The surface this binder covers is a patchwork of a leucine-rich loop, a neighbouring helix, and a stretch near the C-terminus whose backbone can pair with a strand. It belongs to 3-phospho-D-glycerate guanylyltransferase from Novosphingobium.

The target sequence: MTLAAATWVLIPVKARGAGKTRLAALLSAAERESLVEAMLEHVVDVTQAQVARIVIIGPERGGIAAHLERFEDPGGGLNAALEHGRRGIASRSDAPERLIVLPADLPCLVPDDVARLRDLAAGAVGIAPDRHGHGTNALSLPLPAAARFRFRFGPDSAALHRLEAEILRLSVVTITTPGLEKDIDEHSDLADAAHMFSPAS

The starting minibinder, 85 residues long: MLSAEEVIEKLKELFKEMRKKESISYEEYLKYKQKIIEIMFQYSDDSGRLKVEFLDTPYFFLVEVYVDDDLVAQLFMKLKKKKNQ

In silico complex, binder last:
Amino acid sequence: MTLAAATWVLIPVKARGAGKTRLAALLSAAERESLVEAMLEHVVDVTQAQVARIVIIGPERGGIAAHLERFEDPGGGLNAALEHGRRGIASRSDAPERLIVLPADLPCLVPDDVARLRDLAAGAVGIAPDRHGHGTNALSLPLPAAARFRFRFGPDSAALHRLEAEILRLSVVTITTPGLEKDIDEHSDLADAAHMFSPAS
Amino acid sequence: MLSAEEVIEKLKELFKEMRKKESISYEEYLKYKQKIIEIMFQYSDDSGRLKVEFLDTPYFFLVEVYVDDDLVAQLFMKLKKKKNQ
Repeated sequence: MTLAAATWVLIPVKARGAGKTRLAALLSAAERESLVEAMLEHVVDVTQAQVARIVIIGPERGGIAAHLERFEDPGGGLNAALEHGRRGIASRSDAPERLIVLPADLPCLVPDDVARLRDLAAGAVGIAPDRHGHGTNALSLPLPAAARFRFRFGPDSAALHRLEAEILRLSVVTITTPGLEKDIDEHSDLADAAHMFSPAS
Repeated sequence: MLSAEEVIEKLKELFKEMRKKESISYEEYLKYKQKIIEIMFQYSDDSGRLKVEFLDTPYFFLVEVYVDDDLVAQLFMKLKKKKNQ
């Protein structure tokens, strides 16, 4: 069995109209929804050849995501939604040996980023911190070893997720790539995220 | 030779025209990108006050215009899928 055949991805997707970003400040509501859908389509397209299955937790979506398995968001926030999704996945007779949590808003994601999250030792938790090193953009969890890993997305989540791995006696691999660091909600330093142009006369 | 404000107005007019389409091809995007850069070259010498940033993916692009690090205009557009991947 290949590592791809043993790996699933869980993507939490915000409710329609709930995903307000700094980039959304000058976009219409319709444009913001189109951007969210375009980013989700990008993440799905990049990911689908790298893993056996992609599961969405959140509202129904069109396009490439319309055909993916989906769980309803139970409410209670991102961490509760991810717990719900992992429990649903882990209870299956065909449960994967590795579950990757990827956000829907990684515009620079490439296939190698997903492979790096996938291709970890069985006792390793993968953590992809955000650009500043304090938050978490992605996780890679071995199952069933990390079945009790608590999702701690929020302030200082990278450190909290490292602690969760340590509590479970799992090793930690930190994965840092442009595609995993750069999300659409983290654009306070856009010079590092994109191609800047400024003419001089 | 144009002021930052005049260049921003030209860019906003171009963005308004581009928004009339739901999506464009990658080839069309490259032509628009070149036109945006050409408009930026009409800007007079205010030592880097006006900047444009391009964020490109296979499925969409985002163009952002800044004056003194303040975001003043944005364009989001979907790209039609490239036929020869």

Every structure and binding effect here is a computer prediction, with nothing measured. Target residues are labelled as such, and all others belong to the binder.

At the start, V52 and F54 in the binder's first strand form backbone hydrogen bonds with target F197 and H195. The second and third strands cover the target's loop and helix, while the second helix leans on target F197. From the first helix, R19 forms a salt bridge with target E31. Each design is made from the baseline, the best sequence so far, and compared with it.

The first design is M40A+S44K+L55Y. M40 in the second helix rests on target F197 and P199, loop residue S44 has no steady partner, and L55 in the first strand grazes target I184, A193 and A194. The predicted effect is negative, so the starting sequence remains the baseline. No reliable pose emerges, and no one replacement can be blamed.

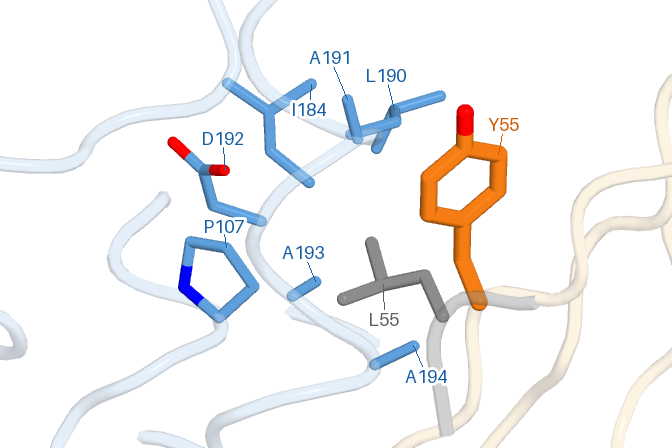
L55Y near target I184, A193 and A194, with the old side chain gray, the new one orange and target residues blue. Dashes in these pictures mark polar contacts in a single prediction; some don't hold up in repeat predictions, and the text doesn't count them.

L55Y+T57A pairs the same tyrosine with a replacement of nearby T57, which brushes target P107. This scores below the baseline. Its placement is uncertain, though the shared tyrosine becomes a suspect.

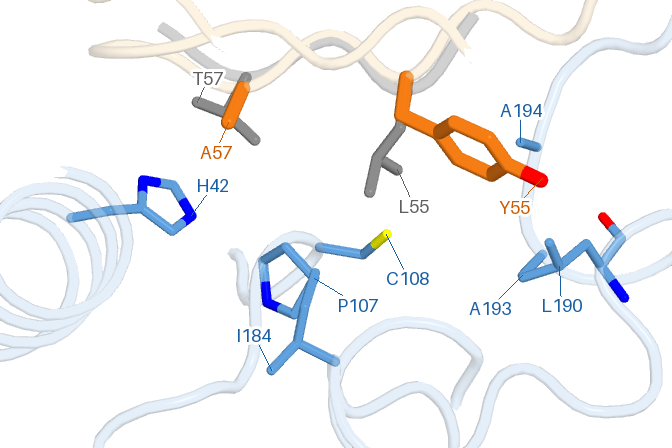
L55Y+T57A laid onto the baseline pose, near target H42, P107 and I184.

In D45T+L55I+A73I, L55 changes along with the binder's D45, a loop residue without a steady contact, and A73, which skims target L26 from the third strand. Predicted affinity falls. Isoleucine usually suits strands, and without a dependable pose the loss goes unexplained.

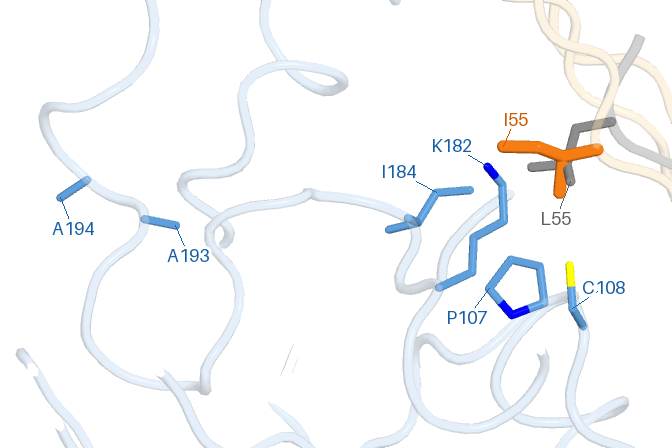
L55I beside target P107, I184, A193 and A194.

F41Y+T57K+L62F alters the second helix where F41 meets target F197 and P199, T57 beside target P107, and the second strand where L62 meets target L23. The modelled interface deteriorates, leaving no clear binding mode. All three side chains grow, so crowding is one possibility.

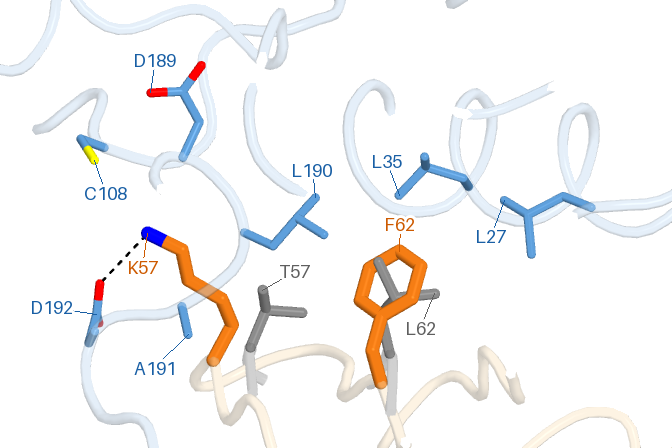
T57K+L62F with target L27, L35, C108 and L190.

E53Q+Y66E+L71K reaches all three strands: E53 lies against target M196, Y66 just reaches target L190, and L71 sits on target L26. The design scores below the baseline and cannot be placed with confidence. Putting charges beside two target leucines may be costly, since a charged group pressed against a greasy surface gives up water and finds no partner in return.

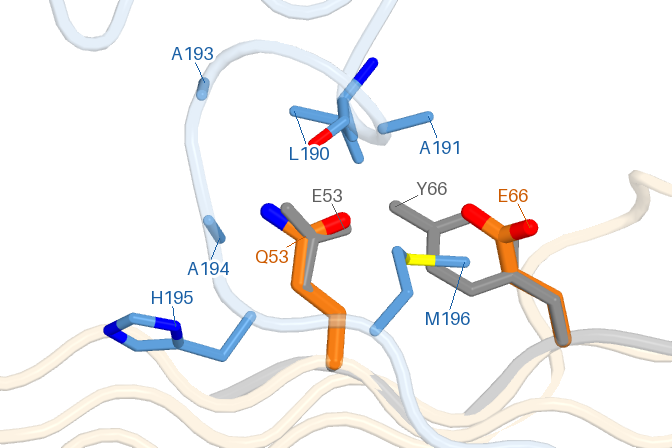
E53Q+Y66E overlaid on the baseline pose, near target L190 and M196.

P58T replaces a loop proline that has no lasting contact with the target. Predicted affinity is essentially unchanged. The threonine brushes target H42, while L62 loses its contact with target L23. The loop apparently does not depend on proline's rigidity, and the baseline stays.

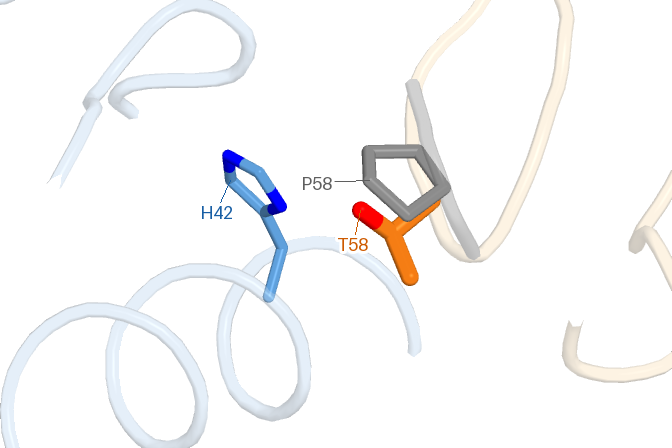
P58T next to target H42.

Y43L+D45P+L50F reworks the start of the first strand and the loop before it. Y43 rests on target P199, the binder's D45 is unpartnered, and L50 makes a backbone hydrogen bond to target S198. The result scores about level with the baseline and is not kept. In a shifted pose, L43 finds target F197 and L55 finds target H187, but F50 has no steady contact and V52 loses its backbone pairing. Gains and losses may cancel.

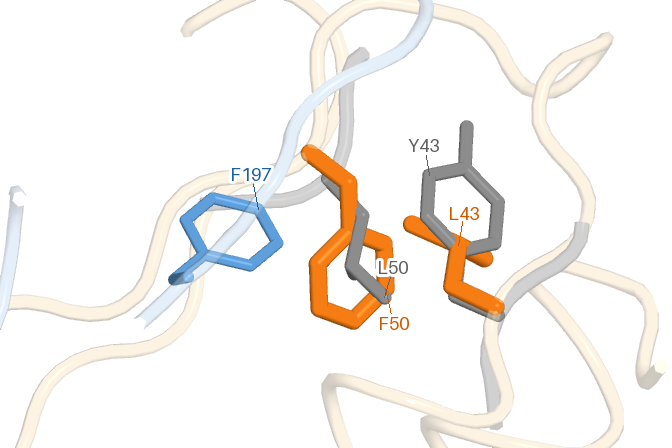
Y43L+L50F near target F197, with the old binder laid onto the new pose.

Next comes V52Y+Q74M+F76L. V52 pairs with target F197; in the third strand, Q74 hydrogen-bonds to the backbone of target L23, and F76 covers target L27, S34 and L35. The predicted effect is negative, with no trustworthy pose. Methionine cannot supply glutamine's hydrogen bond, which is one of several possible causes.

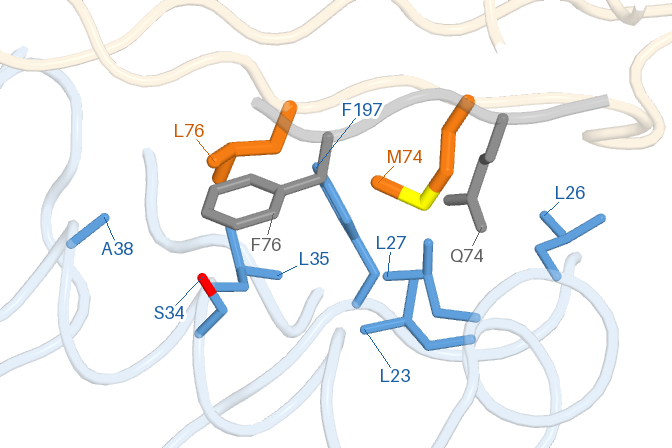
Q74M+F76L among target L23, L26, L27, S34 and L35.

F54H+F60W+Y66V exchanges three aromatics: F54, paired with target H195; F60, reaching from the second strand to target L35 and M39; and Y66, grazing target L190. Predicted affinity falls. The pose is too uncertain to reveal why.

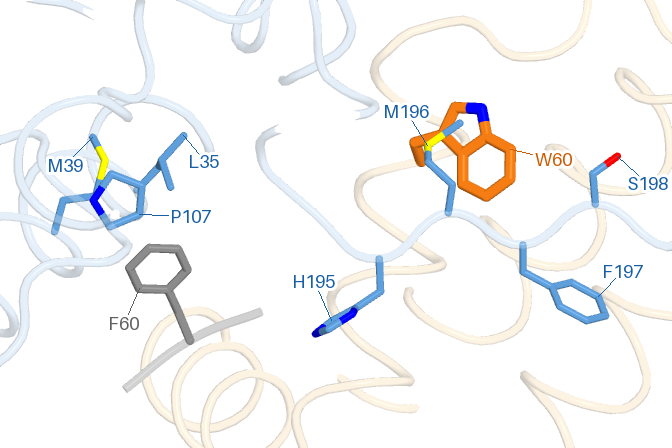
F60W laid onto the baseline pose, near target L35 and M39.

L55Y now appears alone, replacing the leucine that lightly touches target I184, A193 and A194. It scores below the baseline, without a settled pose. This replacement is thus enough to do harm, perhaps because a long ring with a polar tip fits the hydrophobic patch poorly.

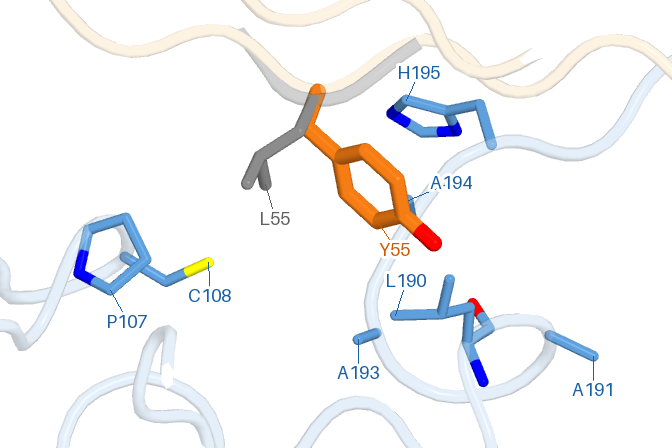
L55Y overlaid on the baseline pose, near target P107, L190, A193 and A194.

F60I+F76Y changes both phenylalanines that lie against target L35. The modelled interface deteriorates. No dependable contacts can be read, but this greasy surface may prefer phenylalanine's plain ring to a differently shaped side chain or an added hydroxyl.

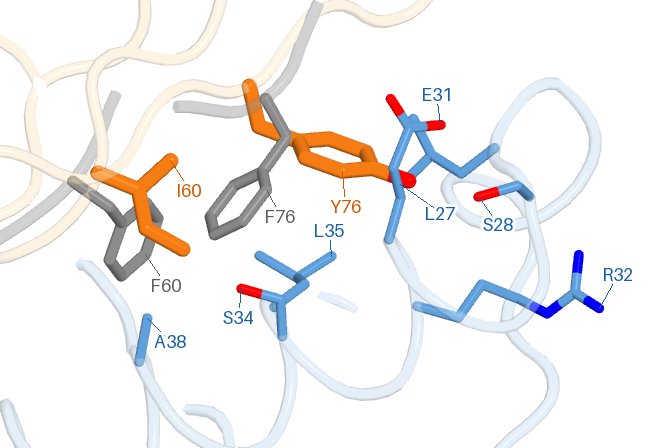
F60I+F76Y laid onto the baseline pose, beside target L27, S34, L35 and A38.

Y66I+V72P+F76M replaces two glancing contacts, Y66 on target L190 and V72 on target L26, plus the ring over target L27, S34 and L35. The predicted effect is negative, and the binder's position is unresolved. Proline lacks a backbone NH and could disrupt the third strand, so the loss cannot be pinned on F76M.

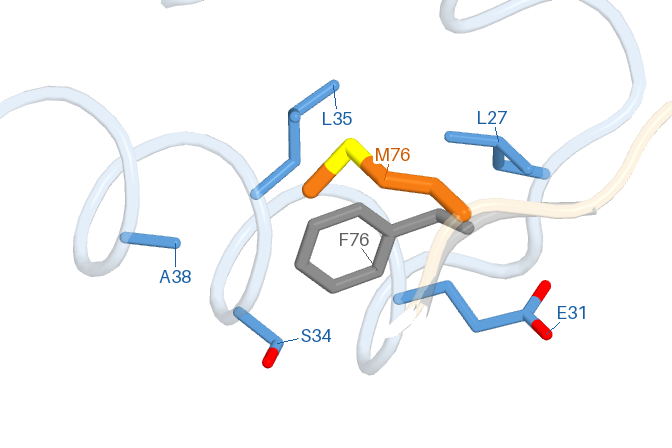
F76M overlaid on the baseline pose, beside target L27, S34 and L35.

M40A by itself trims the methionine lying on target F197 and P199. Predicted affinity holds about steady, and the baseline stays. Alanine only skims target P199, while G48 gains a backbone hydrogen bond to target S198. The long side chain appears dispensable.

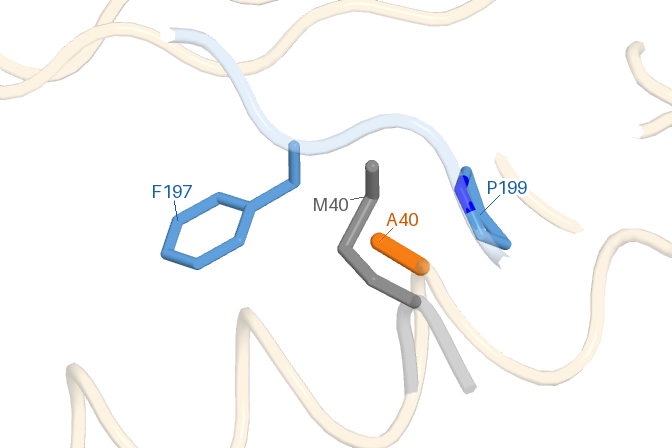
M40A beside target F197 and P199.

F54T replaces the first-strand residue whose backbone pairs with target H195. The predicted effect is about neutral, so it is not kept. In a shifted pose, T54 pairs with target S188 and touches target L190, and Y59 reaches target E41. Meanwhile M40 and Y43 lose their packing near the target's C-terminus, apparently an even trade.

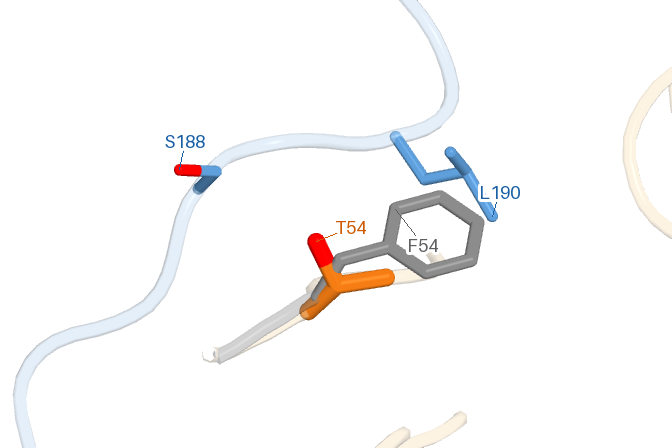
F54T beside target S188 and L190, with the old binder laid onto the new pose.

M40A+S44K+Y59R combines the trimmed methionine with replacements at the unpartnered S44 and at Y59, a loop residue resting on target H42. This design scores above the baseline and takes its place. R59 keeps the histidine contact and adds a salt bridge to target D45, whereas A40 and K44 have no steady partners. The pose shifts, costing the backbone hydrogen bonds of L50 and V52. The new charge pair is a plausible cause of the gain, though Y59R is never tested alone.

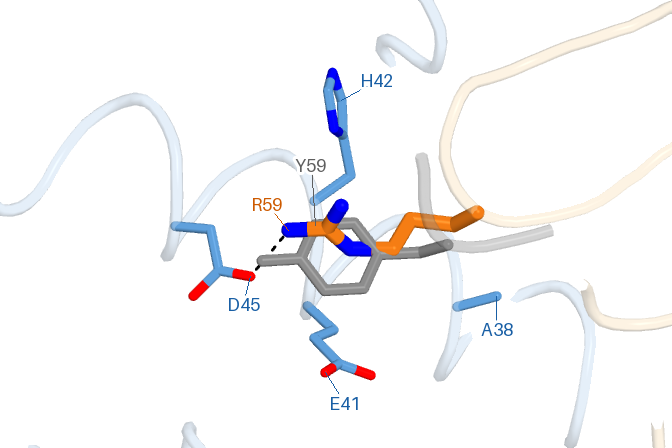
Y59R with target A38, E41, H42 and D45.

F41N+E53Y starts from this new pose, where F41 lies on target M196 and E53 grazes target H187 and S188. The modelled interface improves, and both replacements are carried forward. Y53 spreads over target H187, A191 and M196, N41 makes only light contacts, and L55 settles onto target P107 and I184. The broad ring probably helps by covering more surface than glutamate does, although the two effects are not separated.

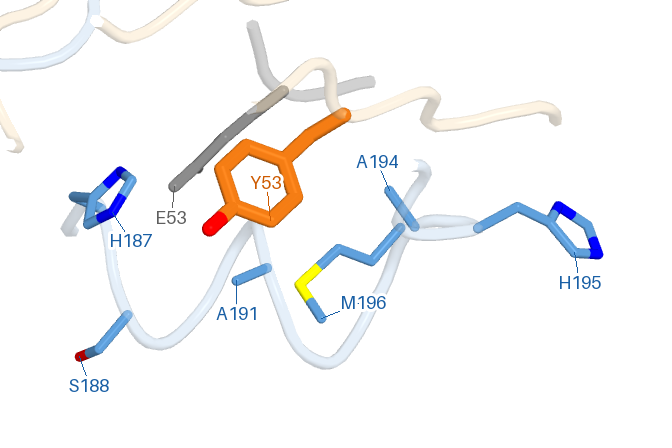
E53Y among target H187, A191 and M196.

E64S shortens a second-strand glutamate that lies against target L190. Predicted affinity rises sharply, giving a new baseline. Serine hardly reaches that leucine, but N41, the binder's D45 and K51 gain contacts with target F197, P199 and M196, respectively. Removing a charge from a hydrophobic surface may let the binder seat more closely.

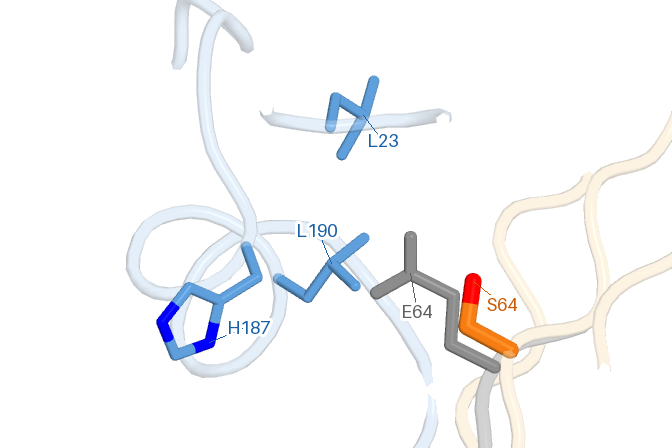
E64S near target L23, H187 and L190.

In L55Y+Y66E+Q74G, the outgoing L55 nestles among target P107, I184, L190, A193 and A194, Y66 covers target H187 and L190, and Q74 hydrogen-bonds to the backbone of target L23 and L26. The design scores far below the baseline. Y55 and E66 both hydrogen-bond to target H187, and E66 forms a salt bridge with target R22, but glycine scarcely touches the target's loop. The new polar contacts seemingly cannot repay the lost packing and glutamine bonds.

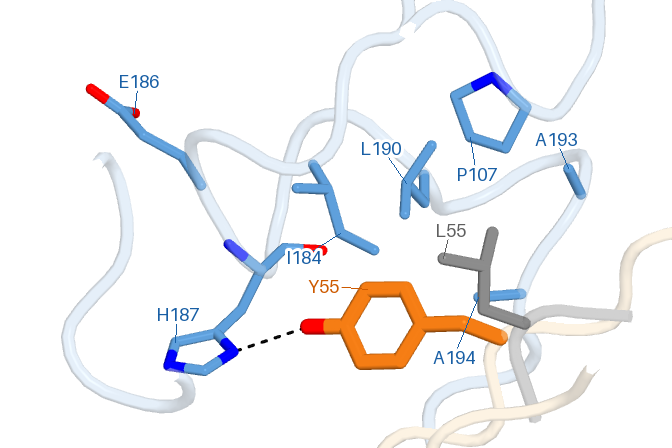
L55Y with target P107, I184, H187, L190 and A194.

The best design overall carries M40A, F41N, S44K, E53Y, Y59R and E64S. It scores far above the start and has a confidently predicted interface.

Its sequence: MLSAEEVIEKLKELFKEMRKKESISYEEYLKYKQKIIEIANQYKDDSGRLKVYFLDTPRFFLVSVYVDDDLVAQLFMKLKKKKNQ

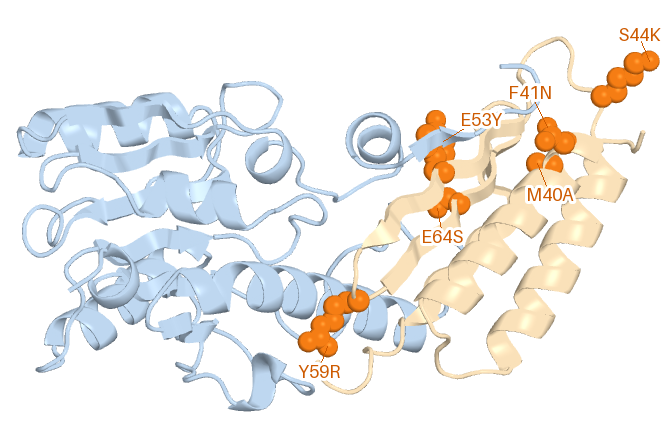
The final complex, with the target pale blue, the binder pale orange and the changed side chains as orange spheres.

The predictions favor a binder that pairs V52 and F54 with the backbone of target F197 and H195, supported by an aromatic ring at 53 and a leucine at 55. They favor keeping F60 and F76 on target L35 and Q74 on the target's loop backbone, and placing an arginine at 59 beside target E41 and D45, though these positions, like 53, change only in combinations. Position 40 can be small. The clearest preferences come from single replacements: the predictions favor a small, uncharged side chain such as serine at 64, facing target L190, and argue against glutamate there and tyrosine at 55.